Substitutions in a nanobody against a GIN domain protein

The nanobody covers a surface made mostly of β-strands, where threonines and a serine lie among aliphatic side chains, a tyrosine and a lysine. This surface belongs to an auto-transporter adhesin head GIN domain-containing protein from unclassified Chloroflexota. Nothing here was measured experimentally: all structures and binding effects are computational predictions.

Target sequence: MNTRTRILSGWLGLSLLLGMWGPAAAAAGAGKITCDGNGTLVFTGNFVEMSLSSKAGAVVHTKPSKGTLTFSSSSGFVKYTSGDTTLYIGNGSATAKNVKGIKLTLTGAAAHLEASGIGRLAVRGVGACALTNGKTVTWKESKDTTVDVTTP

Starting nanobody sequence: QVQLQESGGGLVQAGGSLRLSCTASGRTSGIKVMGWFRQAPGKDREFVAAIHWDIDFTDNAGSVKGRFTISRDNAKNTVYLQMNSLKPEDTAVYYCAANRNFIPNKEEAYDYWGQGTQVTVSS

Modelled complex:
């Protein structure tokens, strides 16, 4: 009885430790990845949470089965739509939560992606990605390097 | 310096098909978009179709949607325009073009131009 109150404060309520034992840990089957570079990244899958930015670049994405992306720019985006794909050109950023069934390509200089989700990432250019499990991926200019984004 | 060479033009009957090719050579690194424009006699040059080099995006003018398909082969530095269900109003000189920005459908955004290839569609 007292262990339930202390466990909720100590273990089940402690977000530091108890996230590994509850439904949030099971829902955290999503991996986390951070990428920075000059070049191109392609993500296919689901985002739990995502933010991206680039300079002198573009973002293209397919229409997801669920969710939307929010784009912002202090200098404005030029937007094009063709079929189920949308292209944004310019300096700026985007965020998303709970997006499913998307293919997203980010290209440009100073490309930055932070994402949590389940999917596959392909990168090409000069840069690096880091996963929360300590794994790192260095980009290559000559070919795509792929990495699965998921829980360790 | 980028050189663009078109090929595949010619004479075809209405309802027929042609495939245009455009091969880029020279300093091709940094090309972001390749596309096709056309100019009929007595008319301004107009956008036809464009494809991005490193991202999966294509754009087509409304007048050719469903009939023309643009594709690319990056290993050959080549883009293709498959033209189906051709009409006499498709008769024009077709120009390949390329740019180093991401803008697909504005003539003024294109820095490099081919010499053009004639397409003639007889009724």
């Amino acid at each position: 009885m007292n262990t339930r109150t202390r466990i909720l404060s100590g273990w089940l309520g402690l977000s530091l430790l108890l996230g590994m034992w509850g439904p949030a840990a099971a829902a955290a089957g999503a991996g986390k990845i951070t990428c920075d570079g000059n070049g191109t990244l392609v993500f296919t899958g689901n985002f739990v949470e995502m933010s991206l930015s680039s300079k002198a670049g573009a973002v293209v994405h397919t229409k997801p089965s669920k969710g939307t992306l929010t784009f912002s720019s202090s200098s404005g985006f030029v937007k094009y739509t063709s079929g189920d794909t949308t292209l944004y050109i310019g300096n700026g950023s985007a965020t998303a939560k709970n997006v499913k069934g998307i293919k997203l390509t980010l290209t440009g200089a100073a490309a930055h992606l932070e994402a949590s989700g389940i999917g596959r990432l392909a990168v090409r250019g000069v840069g690096a990605c880091a996963l929360t499990n300590g794994k790192t991926v260095t980009w290559k200019e000559s070919k795509d390097t792929t990495v699965d984004v998921t829980t360790p | 310096q980028v050189q663009l060479q078109e090929s595949g033009g010619g004479l075809v009957q209405a309802g027929g098909s042609l495939r245009l090719s455009c091969t880029a050579s020279g300093r091709t690194s940094g090309i972001k978009v390749m596309g096709w424009f056309r100019q009929a006699p007595g008319k301004d040059r107009e956008f036809v179709a464009a494809i991005h080099w490193d991202i999966d995006f294509t754009d087509n003018a409304g007048s050719v949607k469903g009939r023309f398909t643009i594709s690319r082969d990056n290993a050959k530095n080549t883009v293709y325009l498959q033209m189906n269900s051709l009409k006499p109003e498709d008769t024009a000189v077709y120009y390949c073009a390329a740019n180093r920005n991401f803008i697909p459908n504005k003539e003024e955004a294109y820095d490099y131009w081919g010499q053009g290839t004639q397409v003639t569609v007889s009724s």

Residues are numbered sequentially along each chain, without an antibody numbering scheme. In the nanobody's CDR2 loop, I55 rests on target V60, T105 and T107, while F57 lies against target V60, Y80, T81, S82, T85 and L87. In CDR3, F102 covers target G57, A58, I89 and T107, and P104 meets target Y80. Each step makes substitutions in the reference, meaning the best nanobody so far, and is judged against it.

Under F57M/I103Y, the first step, the interface is predicted to become much weaker. The variant cannot be placed reliably on the target, so its contacts are unknown. Methionine replaces the broadly engaged F57 ring with a flexible chain, and tyrosine adds bulk where I103 only grazes target Y80 and I89. Either could be responsible, and the starting design remains the reference.

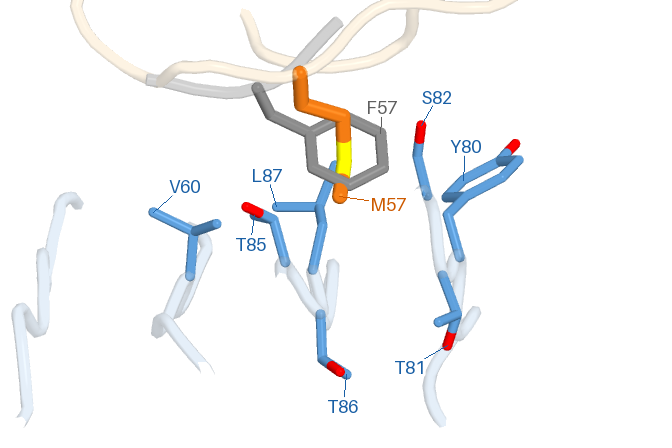
F57M beside target V60, Y80, S82 and L87, with the old side chain gray, the new one orange and target residues blue. Here and below, any dashes link polar atoms that lie close in one sampled model; some don't hold up in repeat predictions, and the text doesn't count them.

T58V/N105D is predicted to improve binding. Nanobody position 58 keeps its hydrogen bond to target S82, which is made through the backbone and needs no threonine hydroxyl. In CDR3, N105 hardly reaches target Y80, whereas D105 lies against it and forms a hydrogen bond. A carboxylate is a good acceptor for a tyrosine hydroxyl, which may explain the gain, although valine could also contribute. Both substitutions enter the reference.

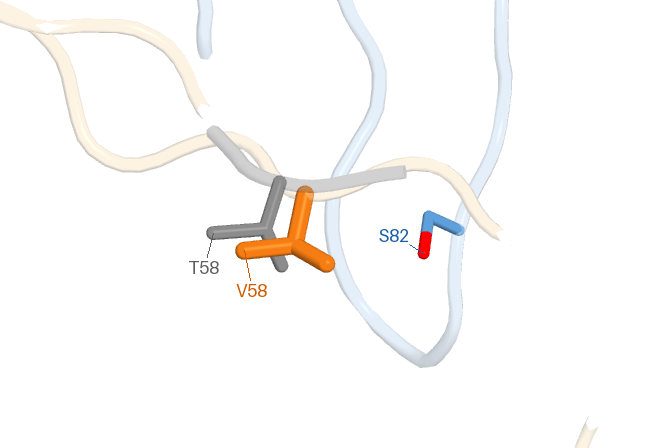
T58V beside target S82.

For I55V/D56V, the model output is impaired binding. V55 reaches the same target residues as I55 despite being one carbon smaller. Its CDR2 neighbor D56 forms a salt bridge with target K103, which V56 exchanges for a glancing contact with target V60. Losing the charge pair is a plausible cause, possibly compounded by looser packing at position 55. Neither substitution is kept.

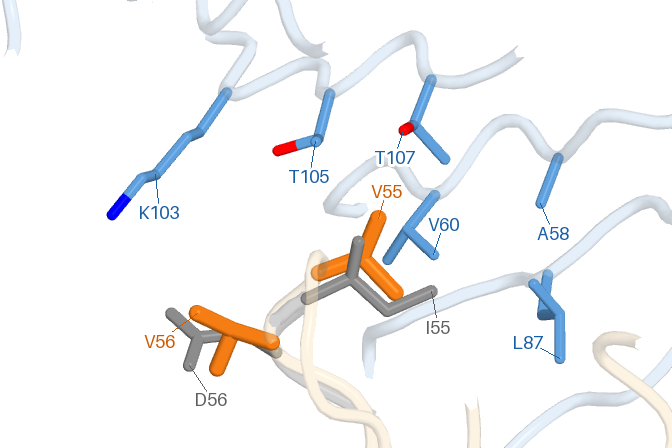
I55V/D56V with target V60, K103, T105 and T107.

Owing to D59Y/F102Y, the complex is expected to strengthen. In CDR2, D59 only brushes target Y80 and S82, but the larger Y59 settles against that tyrosine. In CDR3, Y102 covers the same target residues as F102. The added contact between aromatic side chains suggests an explanation, though this step alone cannot apportion the gain. Both substitutions join the reference.

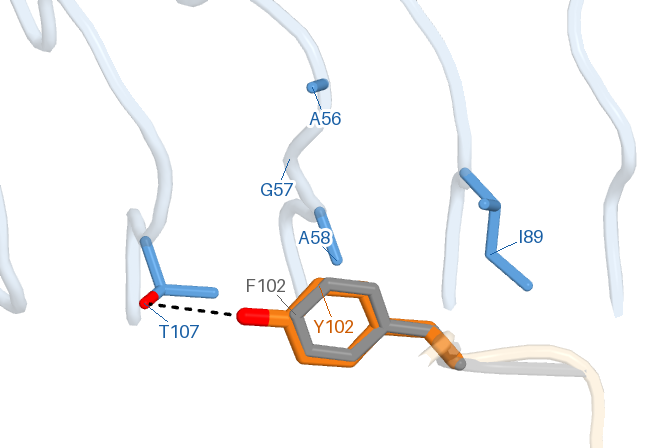
F102Y with target G57, A58, I89 and T107.

The predicted interaction between the target and the V58P/Y102R variant suffers greatly, and no dependable binding geometry emerges. Proline restricts the backbone and lacks an amide hydrogen, so it could disrupt the hydrogen bond from nanobody position 58 to target S82. Arginine brings a charge to where the Y102 ring covers the largely nonpolar patch around target A58 and I89. The reference is unchanged.

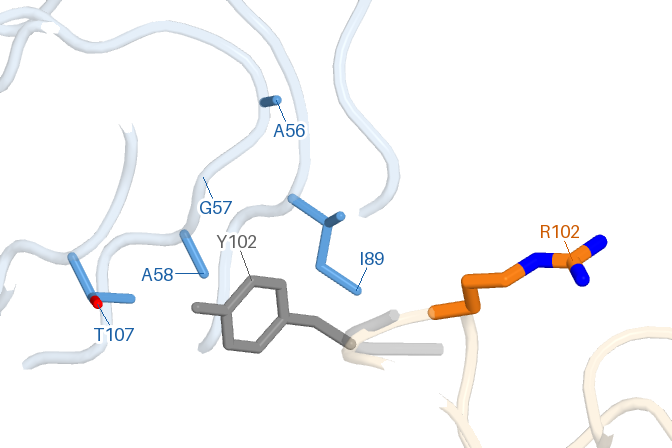
Y102R, laid onto the earlier design's pose, with target G57, A58, I89 and T107.

Under F57Y/Y59G, the modelled interface becomes much weaker. Y57 retains most of the phenylalanine's partners but loses target T81 and T86, both contacted in the current reference. Its hydroxyl may be hard to accommodate there. Meanwhile, G59 gives up the contact with target Y80 and may make CDR2 more flexible. The two effects cannot be separated, and the pair is dropped.

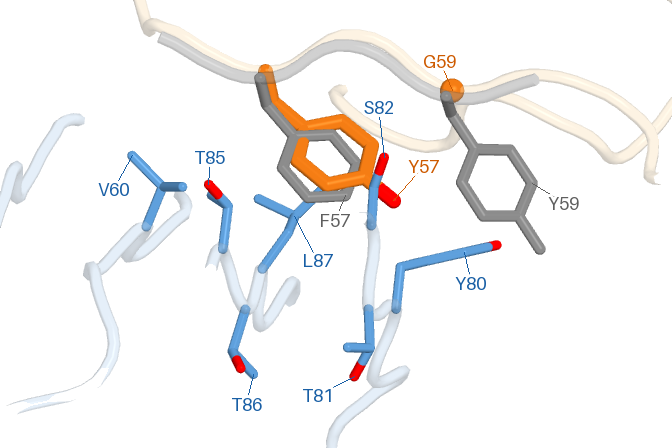
F57Y/Y59G with target V60, Y80, T81 and T86.

I55P/D105Q is expected to impair binding severely. P55 keeps the isoleucine's partners and adds target A58, and nanobody D54 gains packing and a hydrogen bond with target T40. However, Q105 touches target Y80 without the aspartate's hydrogen bond, and nanobody F57 loses target T81. Proline may shift CDR2 while glutamine loosens CDR3, at a cost the new contacts apparently do not repay. The reference stands.

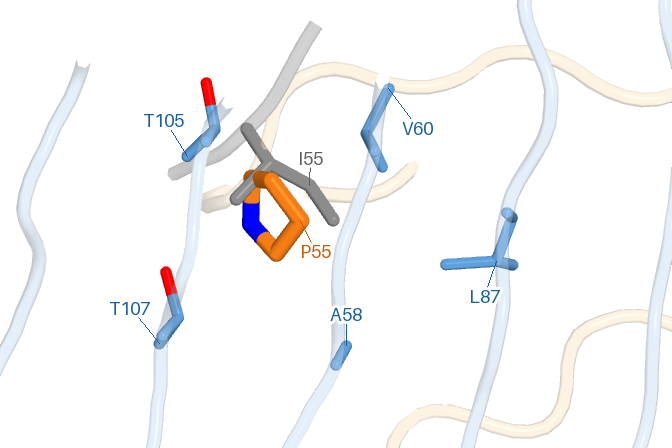
I55P with target A58, V60, T105 and T107.

For D54Q/I55L, the model output is essentially unaltered binding. Nanobody position 54 is peripheral: aspartate skims target T40 and T107, and glutamine skims only the latter. L55 lies on target V60, T105 and T107 just as isoleucine does, suggesting that this site accepts a differently branched aliphatic side chain of the same size. With no clear gain, the reference is retained.

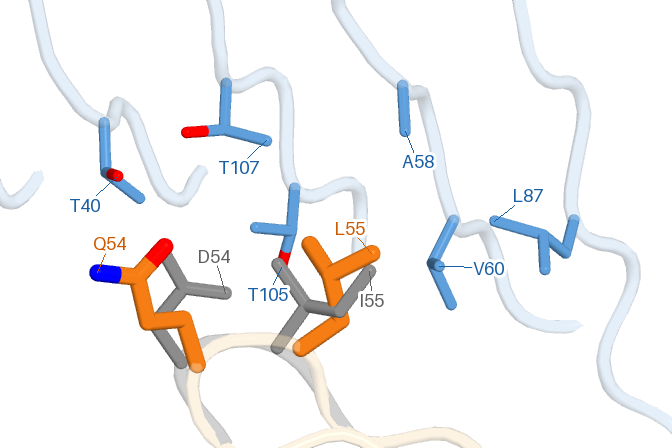
D54Q/I55L with target T40, V60, T105 and T107.

Owing to I55V/F57Y, the complex is predicted to weaken greatly. V55 preserves the isoleucine's partners. Y57 gains hydrogen bonds to the backbone of target Y80, T81 and S82, but no longer packs against target T81 and T86. A buried hydroxyl must give up its bonds to water, so new hydrogen bonds need not offset poorer packing. The smaller valine may add to the loss, and neither substitution is adopted.

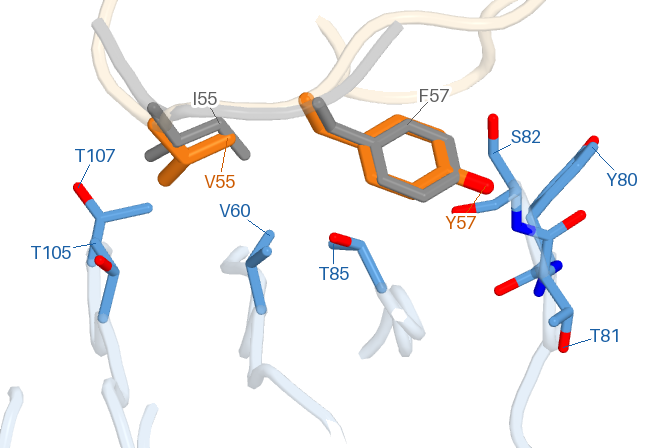
I55V/F57Y with target V60, Y80, T81, S82 and T105.

The computed interaction between the target and the I55L/Y102F variant is largely unaffected. L55 again matches the contacts of I55, and F102 covers target G57, A58, I89 and T107 as tyrosine does. The hydroxyl at nanobody position 102 thus seems dispensable, which points to D59Y as the likelier source of the gain from D59Y/F102Y. The reference stays as it is.

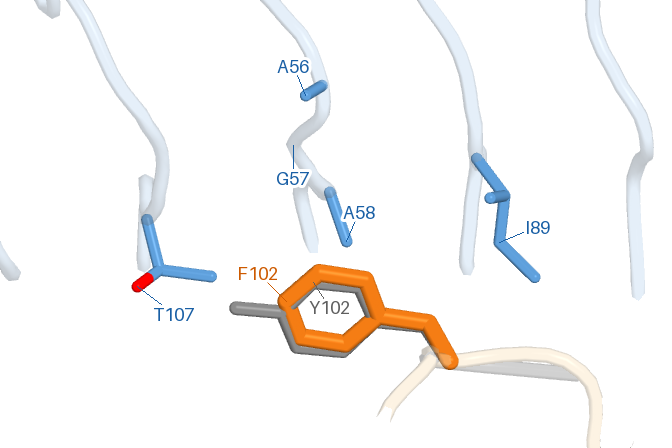
Y102F with target G57, A58, I89 and T107.

Under F57S/Y102R, the interface is expected to become much weaker. No trustworthy arrangement of the complex is obtained, so any explanation rests on the old contacts. Serine is probably too small and polar to replace F57 against target V60, Y80 and L87, and arginine again removes the ring over target A58 and I89. Each loop loses an aromatic side chain, and the variant is set aside.

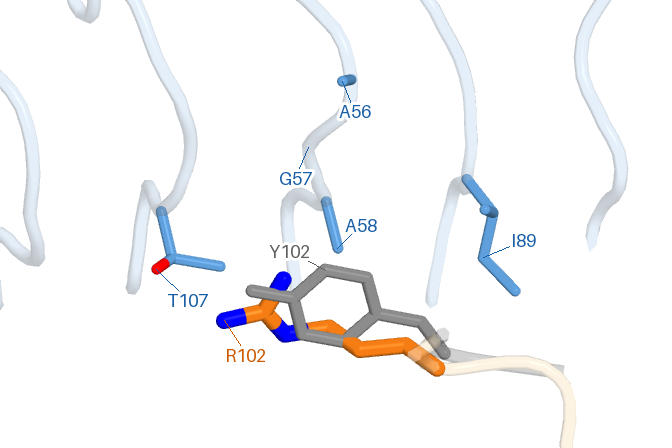
Y102R, superimposed on the earlier design's pose, near target A58, I89 and T107.

Y59Q/Y102W is predicted to impair binding. Q59 makes only slight contact with target Y80 and S82, giving up the tyrosine's packing. W102 still reaches target A58, I89 and T107 but loses target G57, and nanobody I55 parts from target T107. The larger indole may fit less well and disturb its neighbors, although the loss at position 59 could matter as much. Both substitutions are discarded.

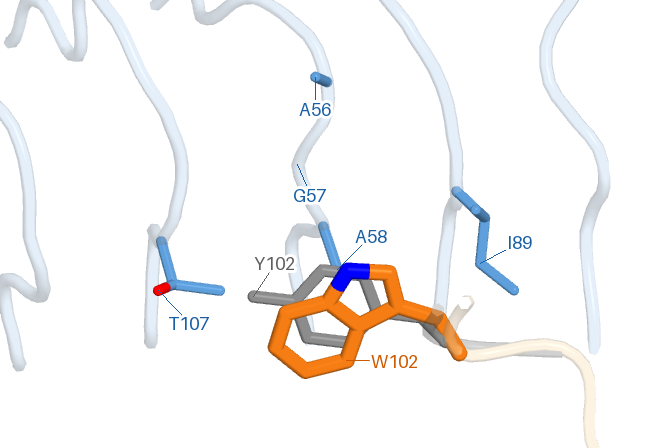
Y102W with target G57, A58, I89 and T107.

For F57I/D105Y, the model output is severely impaired binding, with the nanobody's placement left uncertain. Isoleucine is hydrophobic, but its branched shape may not fill the space that the flat F57 ring occupies. Tyrosine at nanobody position 105 adds bulk and removes the carboxylate that bonds to target Y80. Neither change is carried forward.

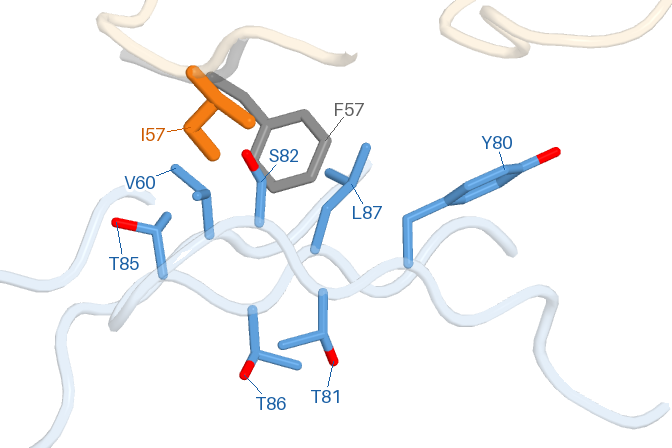
F57I, laid onto the earlier design's pose, with target V60, Y80, S82 and L87.

Owing to F57Y/I103N, the modelled complex weakens sharply, and its contacts cannot be assigned with confidence. Nanobody I103 only grazes target Y80 and I89, though a polar asparagine could alter the shape of CDR3. F57Y has now accompanied a large loss with three different partners, making it the stronger suspect even though it is never tested alone. The reference holds.

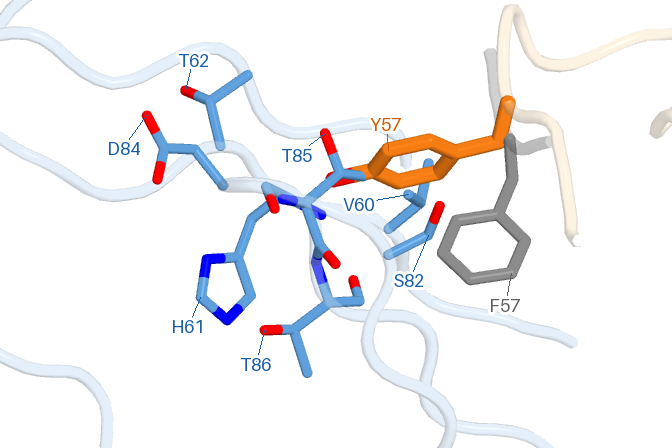
F57Y, superimposed on the earlier design's pose, with target V60, S82, T85 and T86.

The interaction between the target and the D56H/F57L variant is predicted to suffer greatly. Again there is no reliable structure to inspect. Histidine removes the negative charge that pairs with target K103, and leucine offers no flat ring to the site around target V60, Y80 and L87. Changing these adjacent residues may undermine the hold of CDR2, and the pair is rejected.

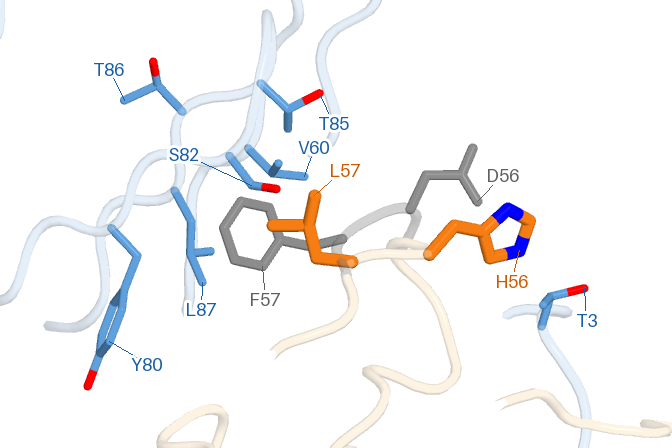
D56H/F57L with target V60, Y80, T85 and L87.

Under D56K/Y102S, the computed interface becomes much weaker. K56 cannot form the salt bridge with target K103, which carries the same charge, and merely brushes target V60 and T85. S102 keeps contact with target I89 but leaves target G57, A58 and T107. Both the charge reversal and the lost ring plausibly contribute, and neither substitution is kept.

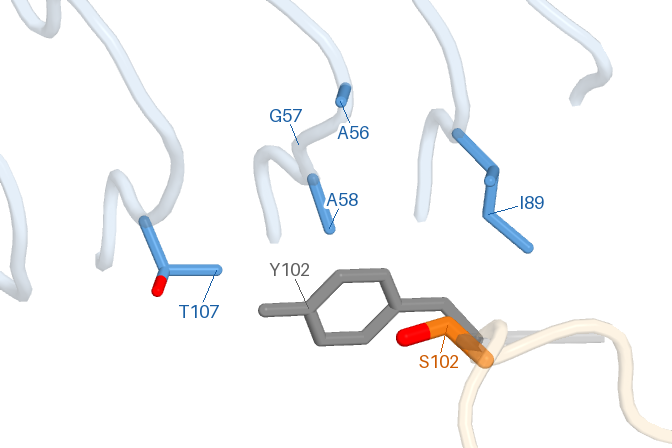
Y102S with target G57, A58, I89 and T107.

D54Q/Y102F is expected to make little difference to binding. Q54 has no persistent contact with the target, but D54 has only marginal ones to lose, with target T40 and T107. F102 preserves the tyrosine's packing. This agrees with the earlier steps containing either substitution, and the reference is unchanged.

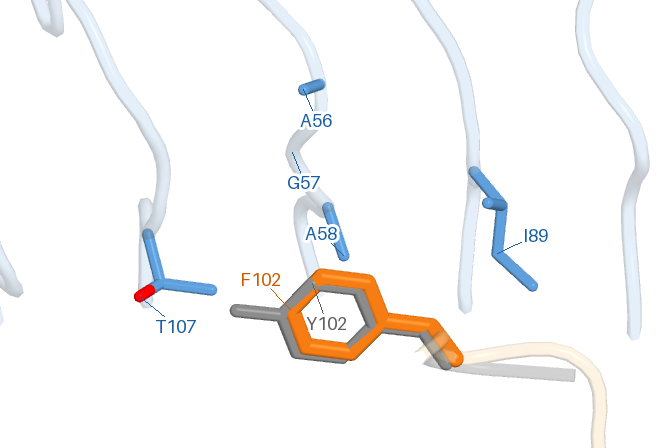
Y102F beside target A56, G57, A58, I89 and T107.

The best design overall carries T58V/D59Y/F102Y/N105D. It is predicted to bind far better than the starting nanobody, with moderate confidence in the modelled interface.

Final nanobody sequence: QVQLQESGGGLVQAGGSLRLSCTASGRTSGIKVMGWFRQAPGKDREFVAAIHWDIDFVYNAGSVKGRFTISRDNAKNTVYLQMNSLKPEDTAVYYCAANRNYIPDKEEAYDYWGQGTQVTVSS

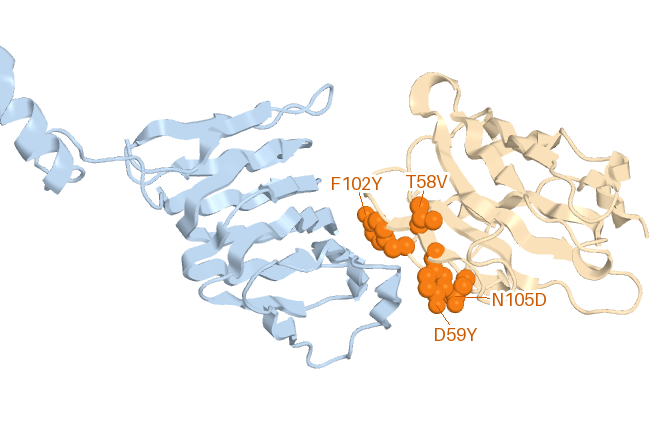
The whole final complex, with the target pale blue, the nanobody pale orange and side chains that differ from the start as orange spheres.

Against this target, the predictions favor nonpolar packing supported by specific polar contacts, although paired substitutions make each single preference an inference. In CDR2, they favor isoleucine or leucine at 55, aspartate at 56 opposite target K103, and phenylalanine at 57 among target V60, Y80 and L87. They also favor a backbone at 58 that can bond to target S82, and tyrosine at 59 against target Y80. In CDR3, they favor phenylalanine or tyrosine at 102 over target A58 and I89, with P104 and D105 engaging target Y80. Nanobody position 54 accepts aspartate or glutamine.

The changes to avoid are those that accompany weaker predicted binding: proline at nanobody position 55 or 58, loss of the aspartate at 56 or 105, loss of the ring at 59, and a small, charged or oversized side chain at 102. Most consistently, every variant that replaces F57 is predicted to fare far worse, even when the replacement adds only a hydroxyl.